The target is an HMA domain-containing protein, with the sequence: MTSHRYEFRIAGHLAPSTREAFEGMTVRDAPPETVVRGTVVDDAHLHGVLALIQDLGLQVVAVQRVED

The starting antibody Fv, numbered sequentially along each chain, is: VH: EVQLVESGGGLVQPGGSLRLSCATSGFIFRVFYMSWVRQPPGKALEWLGFIRSKAMGYTTEYSASVKGRFSISRDNSQSILYLQMNTLRAEDSATYYCARSGFFHSPMTYWGQGTSVTVSS VL: DIVMTQSPSSLAVSAGEKVTMSCKSSQSLRTSDSDIYLLAWYQQKPGQSPKLLIYWASRRYSGVPDRFTGSGSGTDFTLTINGVQAEDLAVYYCKQDLNGPTFGGGTKLELK

Co-folded model of the target and the binder:
């Protein structure tokens, strides 16, 4: 997998401590969702972000590669 | 506010054992990798190992210098990281830091203040 | 292990000067699927624990003054301080994050 910017749309609002867990990524409100966006350097990194989301008990609405 | 506080350092004889603790607060402990790093007096930093997050099964990795003698564990209910050091040698004398790491290829973004270990006969 | 070599081991400069220090790795720090280099820089002031300055070779960590610049690629990396201030007196360490993290030997910065 090539390095690309990714957008993770997450159901609901994220508390500050939960937002803080997304190191190196931008977290913004987009009700009824929260959008987490940043650079993903390889497949292991992508899987790590998805595992983090699962470990926090969050629901992924969509994952998209985005340009910047 | 993220806090990491090491404790349990002290004077120990060669061949002895010591367990260090790192009490953490201000973040969701279970989702982070946690590292131990040491620094002998006047010398460079040396990474010792880490323990992975809950999602990664809490597996560990160690540097060659300590593999087989040191083990890292975590208590997620209390948000405490541990370093068990066995078969201590004089060259293990150092300040020991815990640090919060991200989940993969992450830098160490937060460090504790360190606890001193002296191995002396 | 990936060996990290820093140079010089120490240097002294006057306040306001530009400082450049080198970090070289024994193998490329490029991720297999990107042009990102997994190299971090840490600052350790006397009597303090290290603090992150730069990650992925060139990205400043939050709160780090813009006088600190990371650059480089492949195996050759540079930390530059443009306009050194008194509070920048420290030892600077590079660290690779590709496989089993390893630190360089450090560069000690002193003011004349």
């Amino acid at each position: 997998m090539t390095s690309h910017r990714y957008e993770f749309r997450i159901a609901g609002h994220l508390a500050p401590s939960t937002r803080e867990a997304f190191e190196g990524m931008t977290v913004r409100d987009a009700p009824p969702e929260t959008v987490v966006r940043g650079t993903v350097v390889d497949d292991a990194h992508l899987h790590g972000v998805l595992a983090l989301i699962q470990d926090l008990g969050l629901q992924v609405v969509a994952v998209q590669r985005v340009e910047d | 506010e993220v806090q990491l506080v090491e404790s349990g350092g002290g004077l120990v004889q060669p061949g002895g054992s010591l367990r260090l603790s790192c009490a953490t607060s201000g973040f969701i402990f279970r989702v982070f990798y946690m590292s131990w790093v040491r620094q002998p007096p006047g010398k460079a930093l040396e990474w010792l190992g880490f323990i992975r997050s809950k999602a990664m099964g809490y597996t560990t990795e160690y540097s060659a210098s300590v593999k087989g003698r040191f083990s890292i564990s975590r208590d997620n209910s209390q948000s405490i990281l541990y370093l068990q050091m066995n078969t201590l040698r004089a060259e293990d004398s150092a300040t020991y830091y815990c640090a919060r790491s991200g989940f993969f290829h992450s830098p160490m973004t937060y460090w504790g203040q360190g606890t001193s270990v002296t191995v002396s006969s | 292990d990936i060996v990290m070599t820093q140079s010089p081991s120490s240097l002294a400069v006057s306040a306001g000067e530009k400082v450049t220090m080198s970090c070289k790795s024994s193998q490329s720090l490029r991720t297999s699927d990107s042009d990102i280099y997994l190299l971090a820089w840490y600052q350790q002031k006397p009597g303090q624990s290290p603090k992150l300055l730069i990650y992925w070779a060139s990205r400043r960590y939050s709160g780090v003054p813009d006088r600190f610049t990371g650059s480089g690629s492949g195996t050759d990396f540079t930390l530059t301080i443009n306009g050194v201030q008194a509070e920048d007196l420290a030892v600077y360490y590079c660290k690779q994050d590709l496989n089993g993290p390893t630190f360089g030997g450090g560069t000690k910065l002193e003011l004349k």

Every structure and every change in binding described here is a prediction, not a measurement.

The first mutant, VH F27M + G102L with VL T31Y, ranks far worse than the starting design, which remains the template. In that design VH Phe27 and Gly102 only graze the target's Glu20 and Glu23, while VL Thr31 rests against its Val41. The mutant cannot be placed reliably on the target, so the loss cannot be traced to any one mutation.

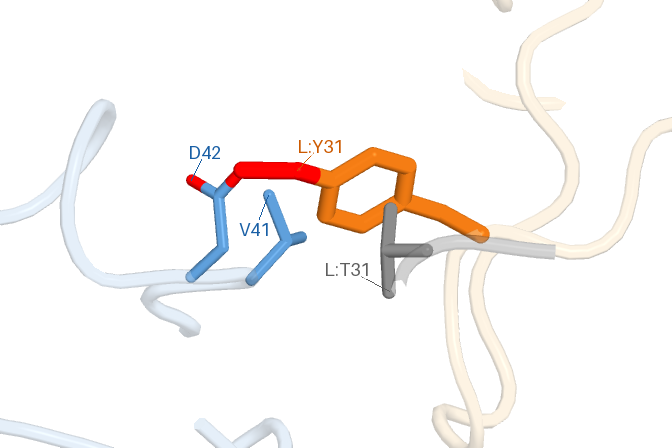
VL T31Y is shown near Val41 and Asp42, with the old side chain in gray, the new one in orange and target residues in blue. Throughout, dashed lines are the polar contacts of just the one model drawn; only those that persist from model to model count as bonds in the text.

VH I28V leaves predicted binding essentially unchanged, and the template is kept. Ile28, in CDR-H1, lies against the target's helical residues Ser17, Thr18 and Leu56. Valine, a methyl group smaller, reaches only Leu56, which suggests that the contacts with Ser17 and Thr18 contribute little.

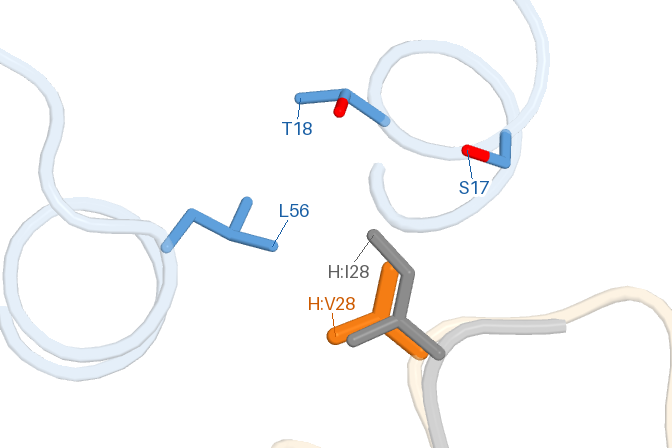
VH I28V is shown with target Ser17, Thr18 and Leu56.

With VH F103I, predicted binding is weaker. Phe103, in CDR-H3, covers a helical patch of the target formed by His45, Gly48, Val49 and Leu52, and the mutant has no dependable binding geometry. Isoleucine is also hydrophobic, so shape probably matters: a flat ring can lie over the space left by a glycine in a way that a branched chain cannot.

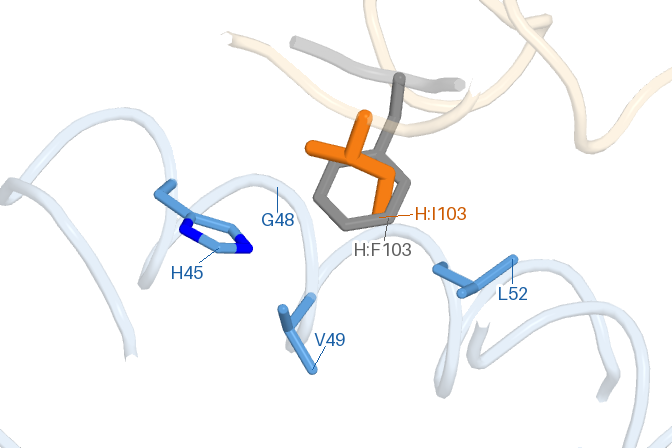
VH F103I is shown with target His45, Gly48, Val49 and Leu52.

VH R30K + F32L + A55G + F104L is computed to be highly unfavorable. In the template, Arg30 hydrogen-bonds to the backbone of target Asp55, Phe32 meets target Ala21 and Glu23, and Ala55 and Phe104 touch target Ala51 and Ala44, respectively. Each mutation trims a contacting side chain, and the losses may add up, but the modelled complex is too uncertain to show this.

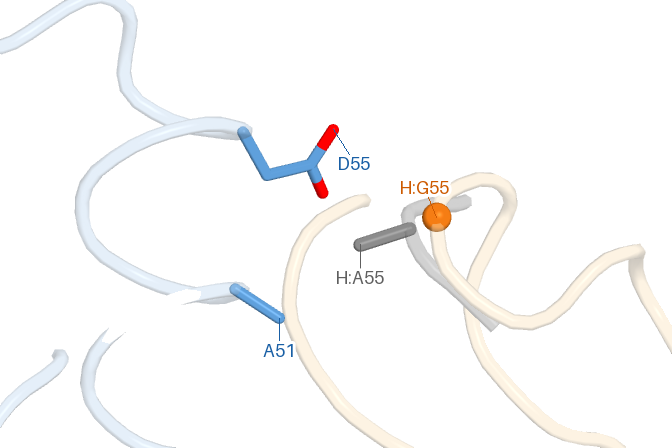
VH A55G is shown near target Ala51 and Asp55, with the mutant superposed on the template's pose.

The combination of VH I28V + R100K with VL T31L ranks worse. VH Arg100, in CDR-H3, forms salt bridges with target Glu20 and Glu23, whereas lysine keeps only Glu20. VH Thr109 also loses Glu23, although VH Ser106 gains a hydrogen bond to it. VL Leu31 preserves the contact with target Val41, and VH Val28 again reaches only Leu56. Since I28V is neutral alone, the weakened hold on the glutamates is a plausible cause, though R100K is not isolated.

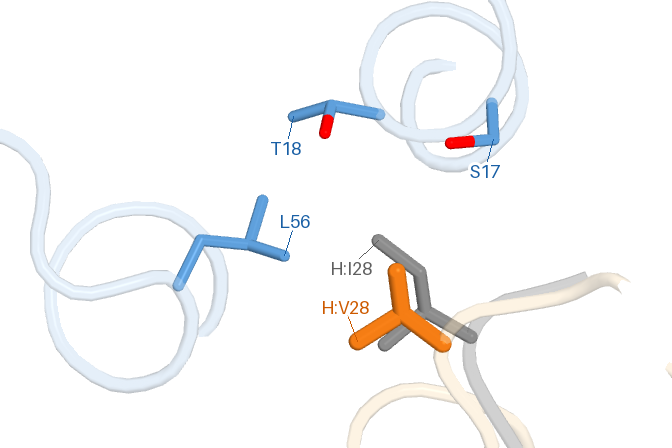
VH I28V is shown beside target Ser17, Thr18 and Leu56.

For VH R100H alone, predicted binding is sharply reduced, and no credible complex emerges. Histidine is shorter than arginine and mostly uncharged at neutral pH, so it is unlikely to bridge target Glu20 and Glu23.

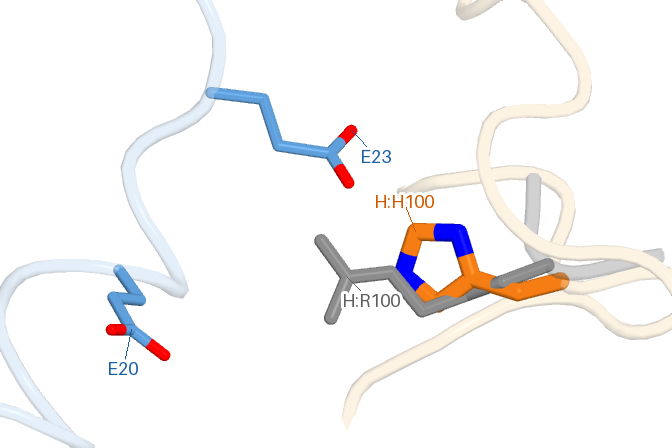
VH R100H is shown with target Glu20 and Glu23.

VH R100D also ranks far worse. Its placement is uncertain, but a carboxylate in place of the arginine would remove the salt bridges and be expected to repel the target's glutamates.

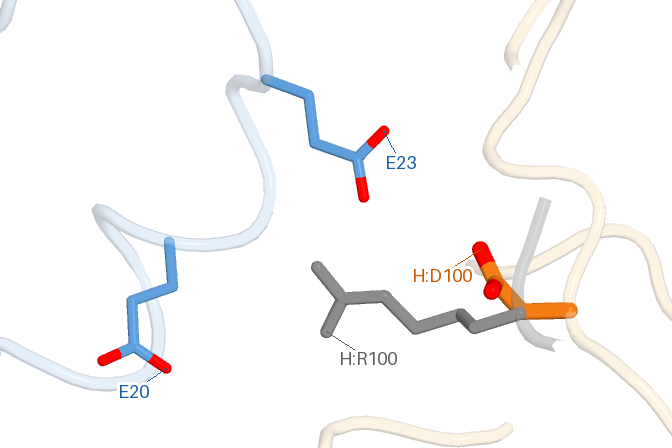
VH R100D is shown with target Glu20 and Glu23.

VH R100T is computed to be unfavorable, again without a trustworthy pose. Small, neutral threonine cannot form a salt bridge, although the contacts do not explain why it costs less than histidine. Together, the mutations at this position suggest a need for both the charge and the reach of arginine.

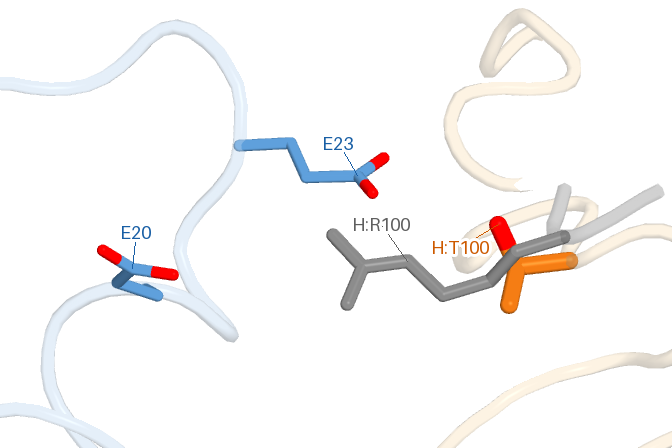
VH R100T is shown with target Glu20 and Glu23.

With VH K54Y + R100Y and VL D33I, predicted binding is much weaker, and the interface is unresolved. In the template, VH Lys54 skims target Asp55, while VL Asp33 touches target Asp42 and sits near the like charge of target Asp43. Removing that repulsion might help, but the mutant also strips positive charges from beside acidic residues, and losing VH Arg100 could suffice to explain the result.

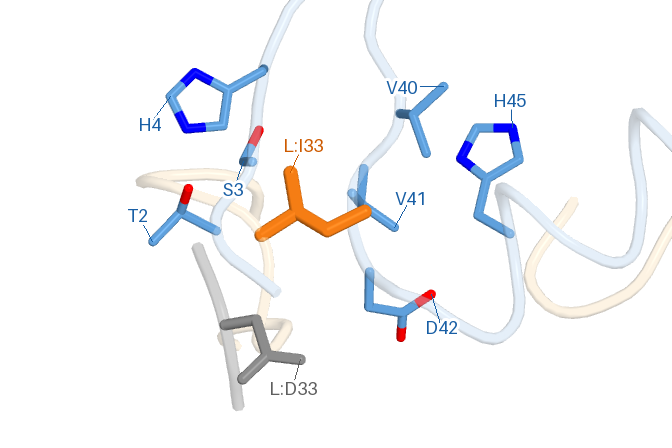
VL D33I is shown near target Thr2 to His4, Val40 to Asp42 and His45, with the mutant superposed on the template's pose.

VH V31R + K54P + R100K with VL I36V ranks far worse and yields no reliable pose. VH Val31 normally nestles against target Leu52, Asp55 and Leu56, and VL Ile36 against target Val41. The mutant puts a long, charged residue at a largely nonpolar site, introduces proline into CDR-H2, shortens Ile36 and replaces Arg100. Any of these could contribute, and the starting design is still the template.

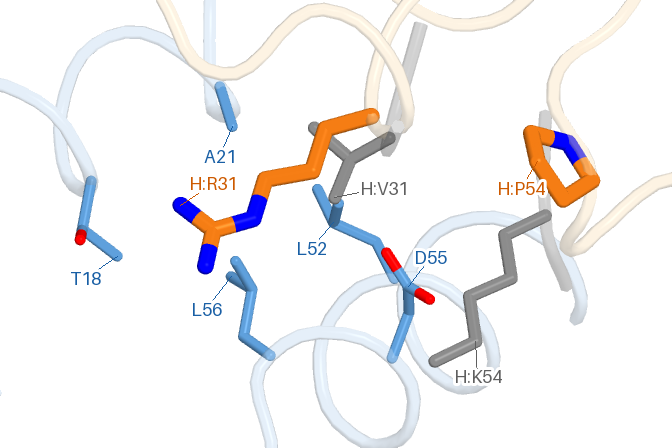
VH V31R + K54P is shown with target Thr18, Ala21, Leu52, Asp55 and Leu56.

For VH Y33F + G102L + H105I with VL S34T, predicted binding is greatly improved, and this mutant becomes the template. In CDR-H3, Leu102 lies against target Ala21 and Glu23, where glycine offered almost nothing. Ile105 trades the histidine's hydrogen bond to target Asp42 for packing against Val41 and His45. VH position 33 has no stable contact before or after. VL Thr34 gives up the serine's contact with target Ser3 and hydrogen bond to the Val41 backbone, and only brushes Thr2. Some packing by VH Ile28, Phe32 and Phe104 is also lost. The added nonpolar surface in CDR-H3 is the likeliest source of the gain, although no mutation is isolated.

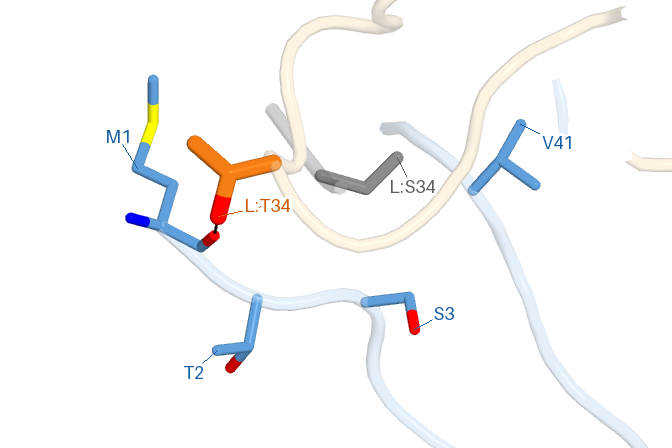
VL S34T is shown with target Met1, Thr2, Ser3 and Val41.

On this template, VH G26R + R30S with VL T34L + Y55Q is computed to be strongly unfavorable. VH Gly26, VL Thr34 and the framework residue VL Tyr55 make only glancing contacts, with target Glu20, Thr2 and Gly24, respectively. VH Arg30, however, now forms a salt bridge with target Asp55, which serine cannot supply. That loss is a reasonable suspect, but the mutant's pose is too doubtful to confirm it.

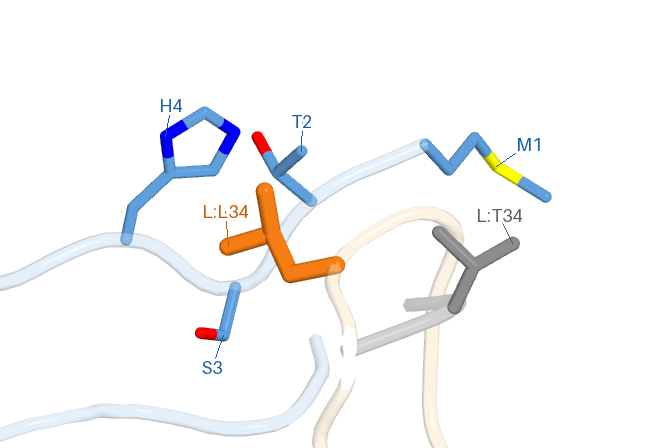
VL T34L is shown near target Met1 to His4, with the mutant superposed on the template's pose.

VL D33G ranks far worse. Asp33, in CDR-L1, is only loosely in touch with target Val41 and Asp42, and glycine is just as loosely in touch with Met1 and Thr2. Nearby, VL Thr31 loses target Val41 and VL Trp56 loses His45, while VH Phe104 gains Ala44 and VL Thr34 gains Ser3. These exchanges do not readily explain so large a drop; glycine may loosen the loop that positions its neighbors.

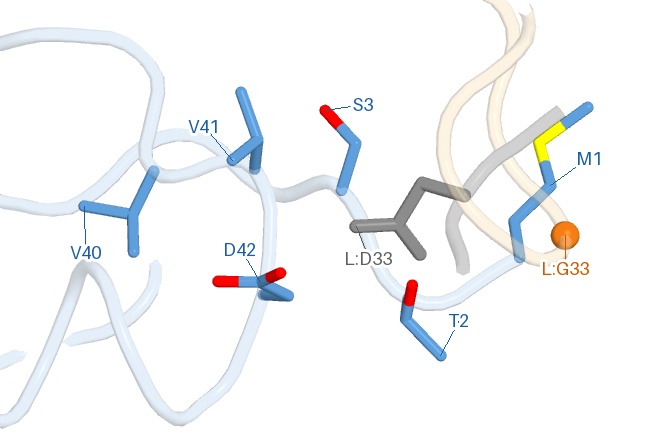
VL D33G is shown with target Met1 to Ser3 and Val40 to Asp42.

With VH F27M + K54R and VL D97N, predicted binding is stronger, and the mutant is carried forward as the template. VH Arg54 retains the salt bridge that Lys54 has by now formed with target Asp55. VH Met27 remains marginal to target Glu20, and VL position 97 has no lasting contact in either form. Elsewhere, VH Val2, Ile28 and Leu102 gain contacts with target Glu20, Leu56 and Leu52, respectively, while VH Ala55 loses Ala51 and VL Thr31 slips from Val41. The benefit may come from this resettling, or from one less negative charge facing an acidic surface.

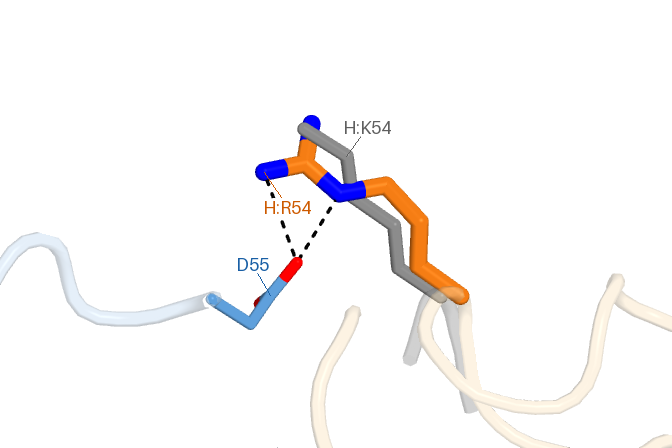
VH K54R is shown with target Asp55.

VL T31Y alone ranks better and gives the new template. Where threonine scarcely reaches target Val41, the tyrosine lies against Val41 and Asp42 and hydrogen-bonds to Asp42. A large ring with a polar tip appears well suited to this mixed nonpolar and acidic loop. VH Ile28 also gains target Thr18, and VL Arg59 is no longer close to the like charge of target Arg5. All the mutations of the unfavorable first mutant are now in the template, so their effect seems to depend on the surrounding sequence.

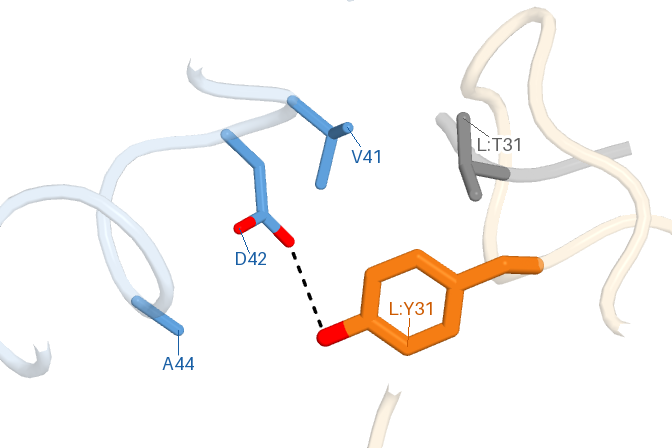
VL T31Y is shown with target Val41, Asp42 and Ala44.

VH R30P + I105F with VL Y31I + D33Y leaves predicted binding much reduced, with no convincing pose, and the template stands. Proline cannot reproduce the salt bridge and hydrogen bond from VH Arg30 to target Asp55, and isoleucine lacks the hydroxyl with which VL Tyr31 engages Asp42. Larger rings also replace VH Ile105, beside target His45, and VL Asp33, beside Met1. Lost polar contacts and crowding are both possible causes.

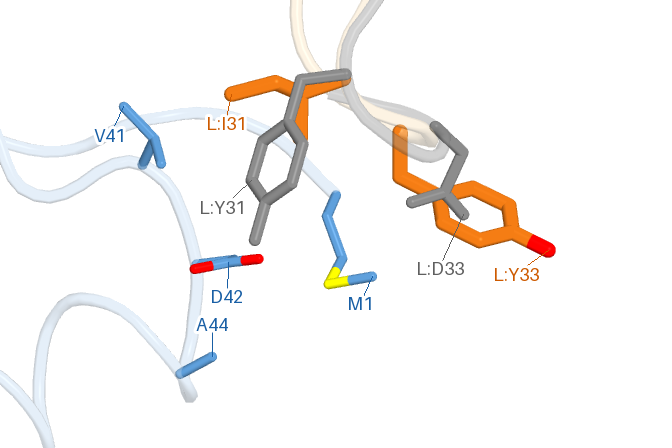
VL Y31I + D33Y is shown near target Met1, Val41, Asp42 and Ala44, with the mutant superposed on the template's pose.

The best design overall carries VH F27M + Y33F + K54R + G102L + H105I and VL T31Y + S34T + D97N. It ranks far better than the starting design, and its interface is predicted with confidence. Its sequence is: VH: EVQLVESGGGLVQPGGSLRLSCATSGMIFRVFFMSWVRQPPGKALEWLGFIRSRAMGYTTEYSASVKGRFSISRDNSQSILYLQMNTLRAEDSATYYCARSLFFISPMTYWGQGTSVTVSS VL: DIVMTQSPSSLAVSAGEKVTMSCKSSQSLRYSDTDIYLLAWYQQKPGQSPKLLIYWASRRYSGVPDRFTGSGSGTDFTLTINGVQAEDLAVYYCKQNLNGPTFGGGTKLELK

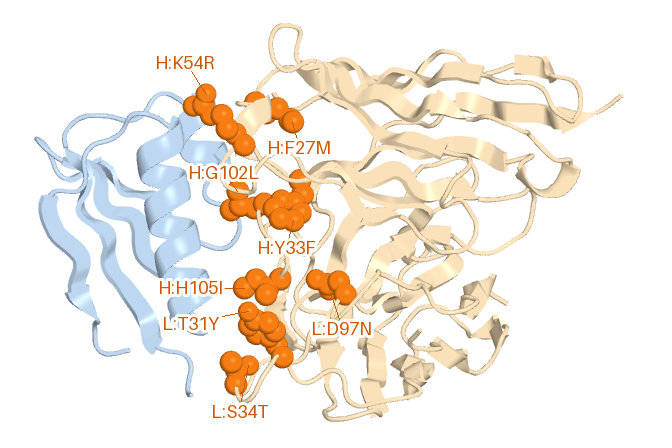
The final complex is shown with the target in pale blue, the binder in pale orange and the side chains that differ from the start as orange spheres.

Against this target, the predictions favor a hydrophobic center flanked by positive charges. The target's helical surface from His45 to Leu56 takes an aromatic ring at VH 103, with aliphatic side chains at VH 31, 102 and 105; at VH 28, either isoleucine or valine serves. Target Glu20 and Glu23 are best met by VH Arg100, and Asp55 by VH Arg30 and Arg54. The region from Thr39 to Asp42 is held by VL Ile36, Trp56 and Arg59 and, in the final sequence context, favors a tyrosine at VL 31 that can both pack and hydrogen-bond. The predictions argue against replacing VH Arg100, exchanging the ring of VH Phe103 for a branched chain, or putting glycine at VL 33, and, less directly, against giving up VH Arg30 or trimming several contacting side chains at once.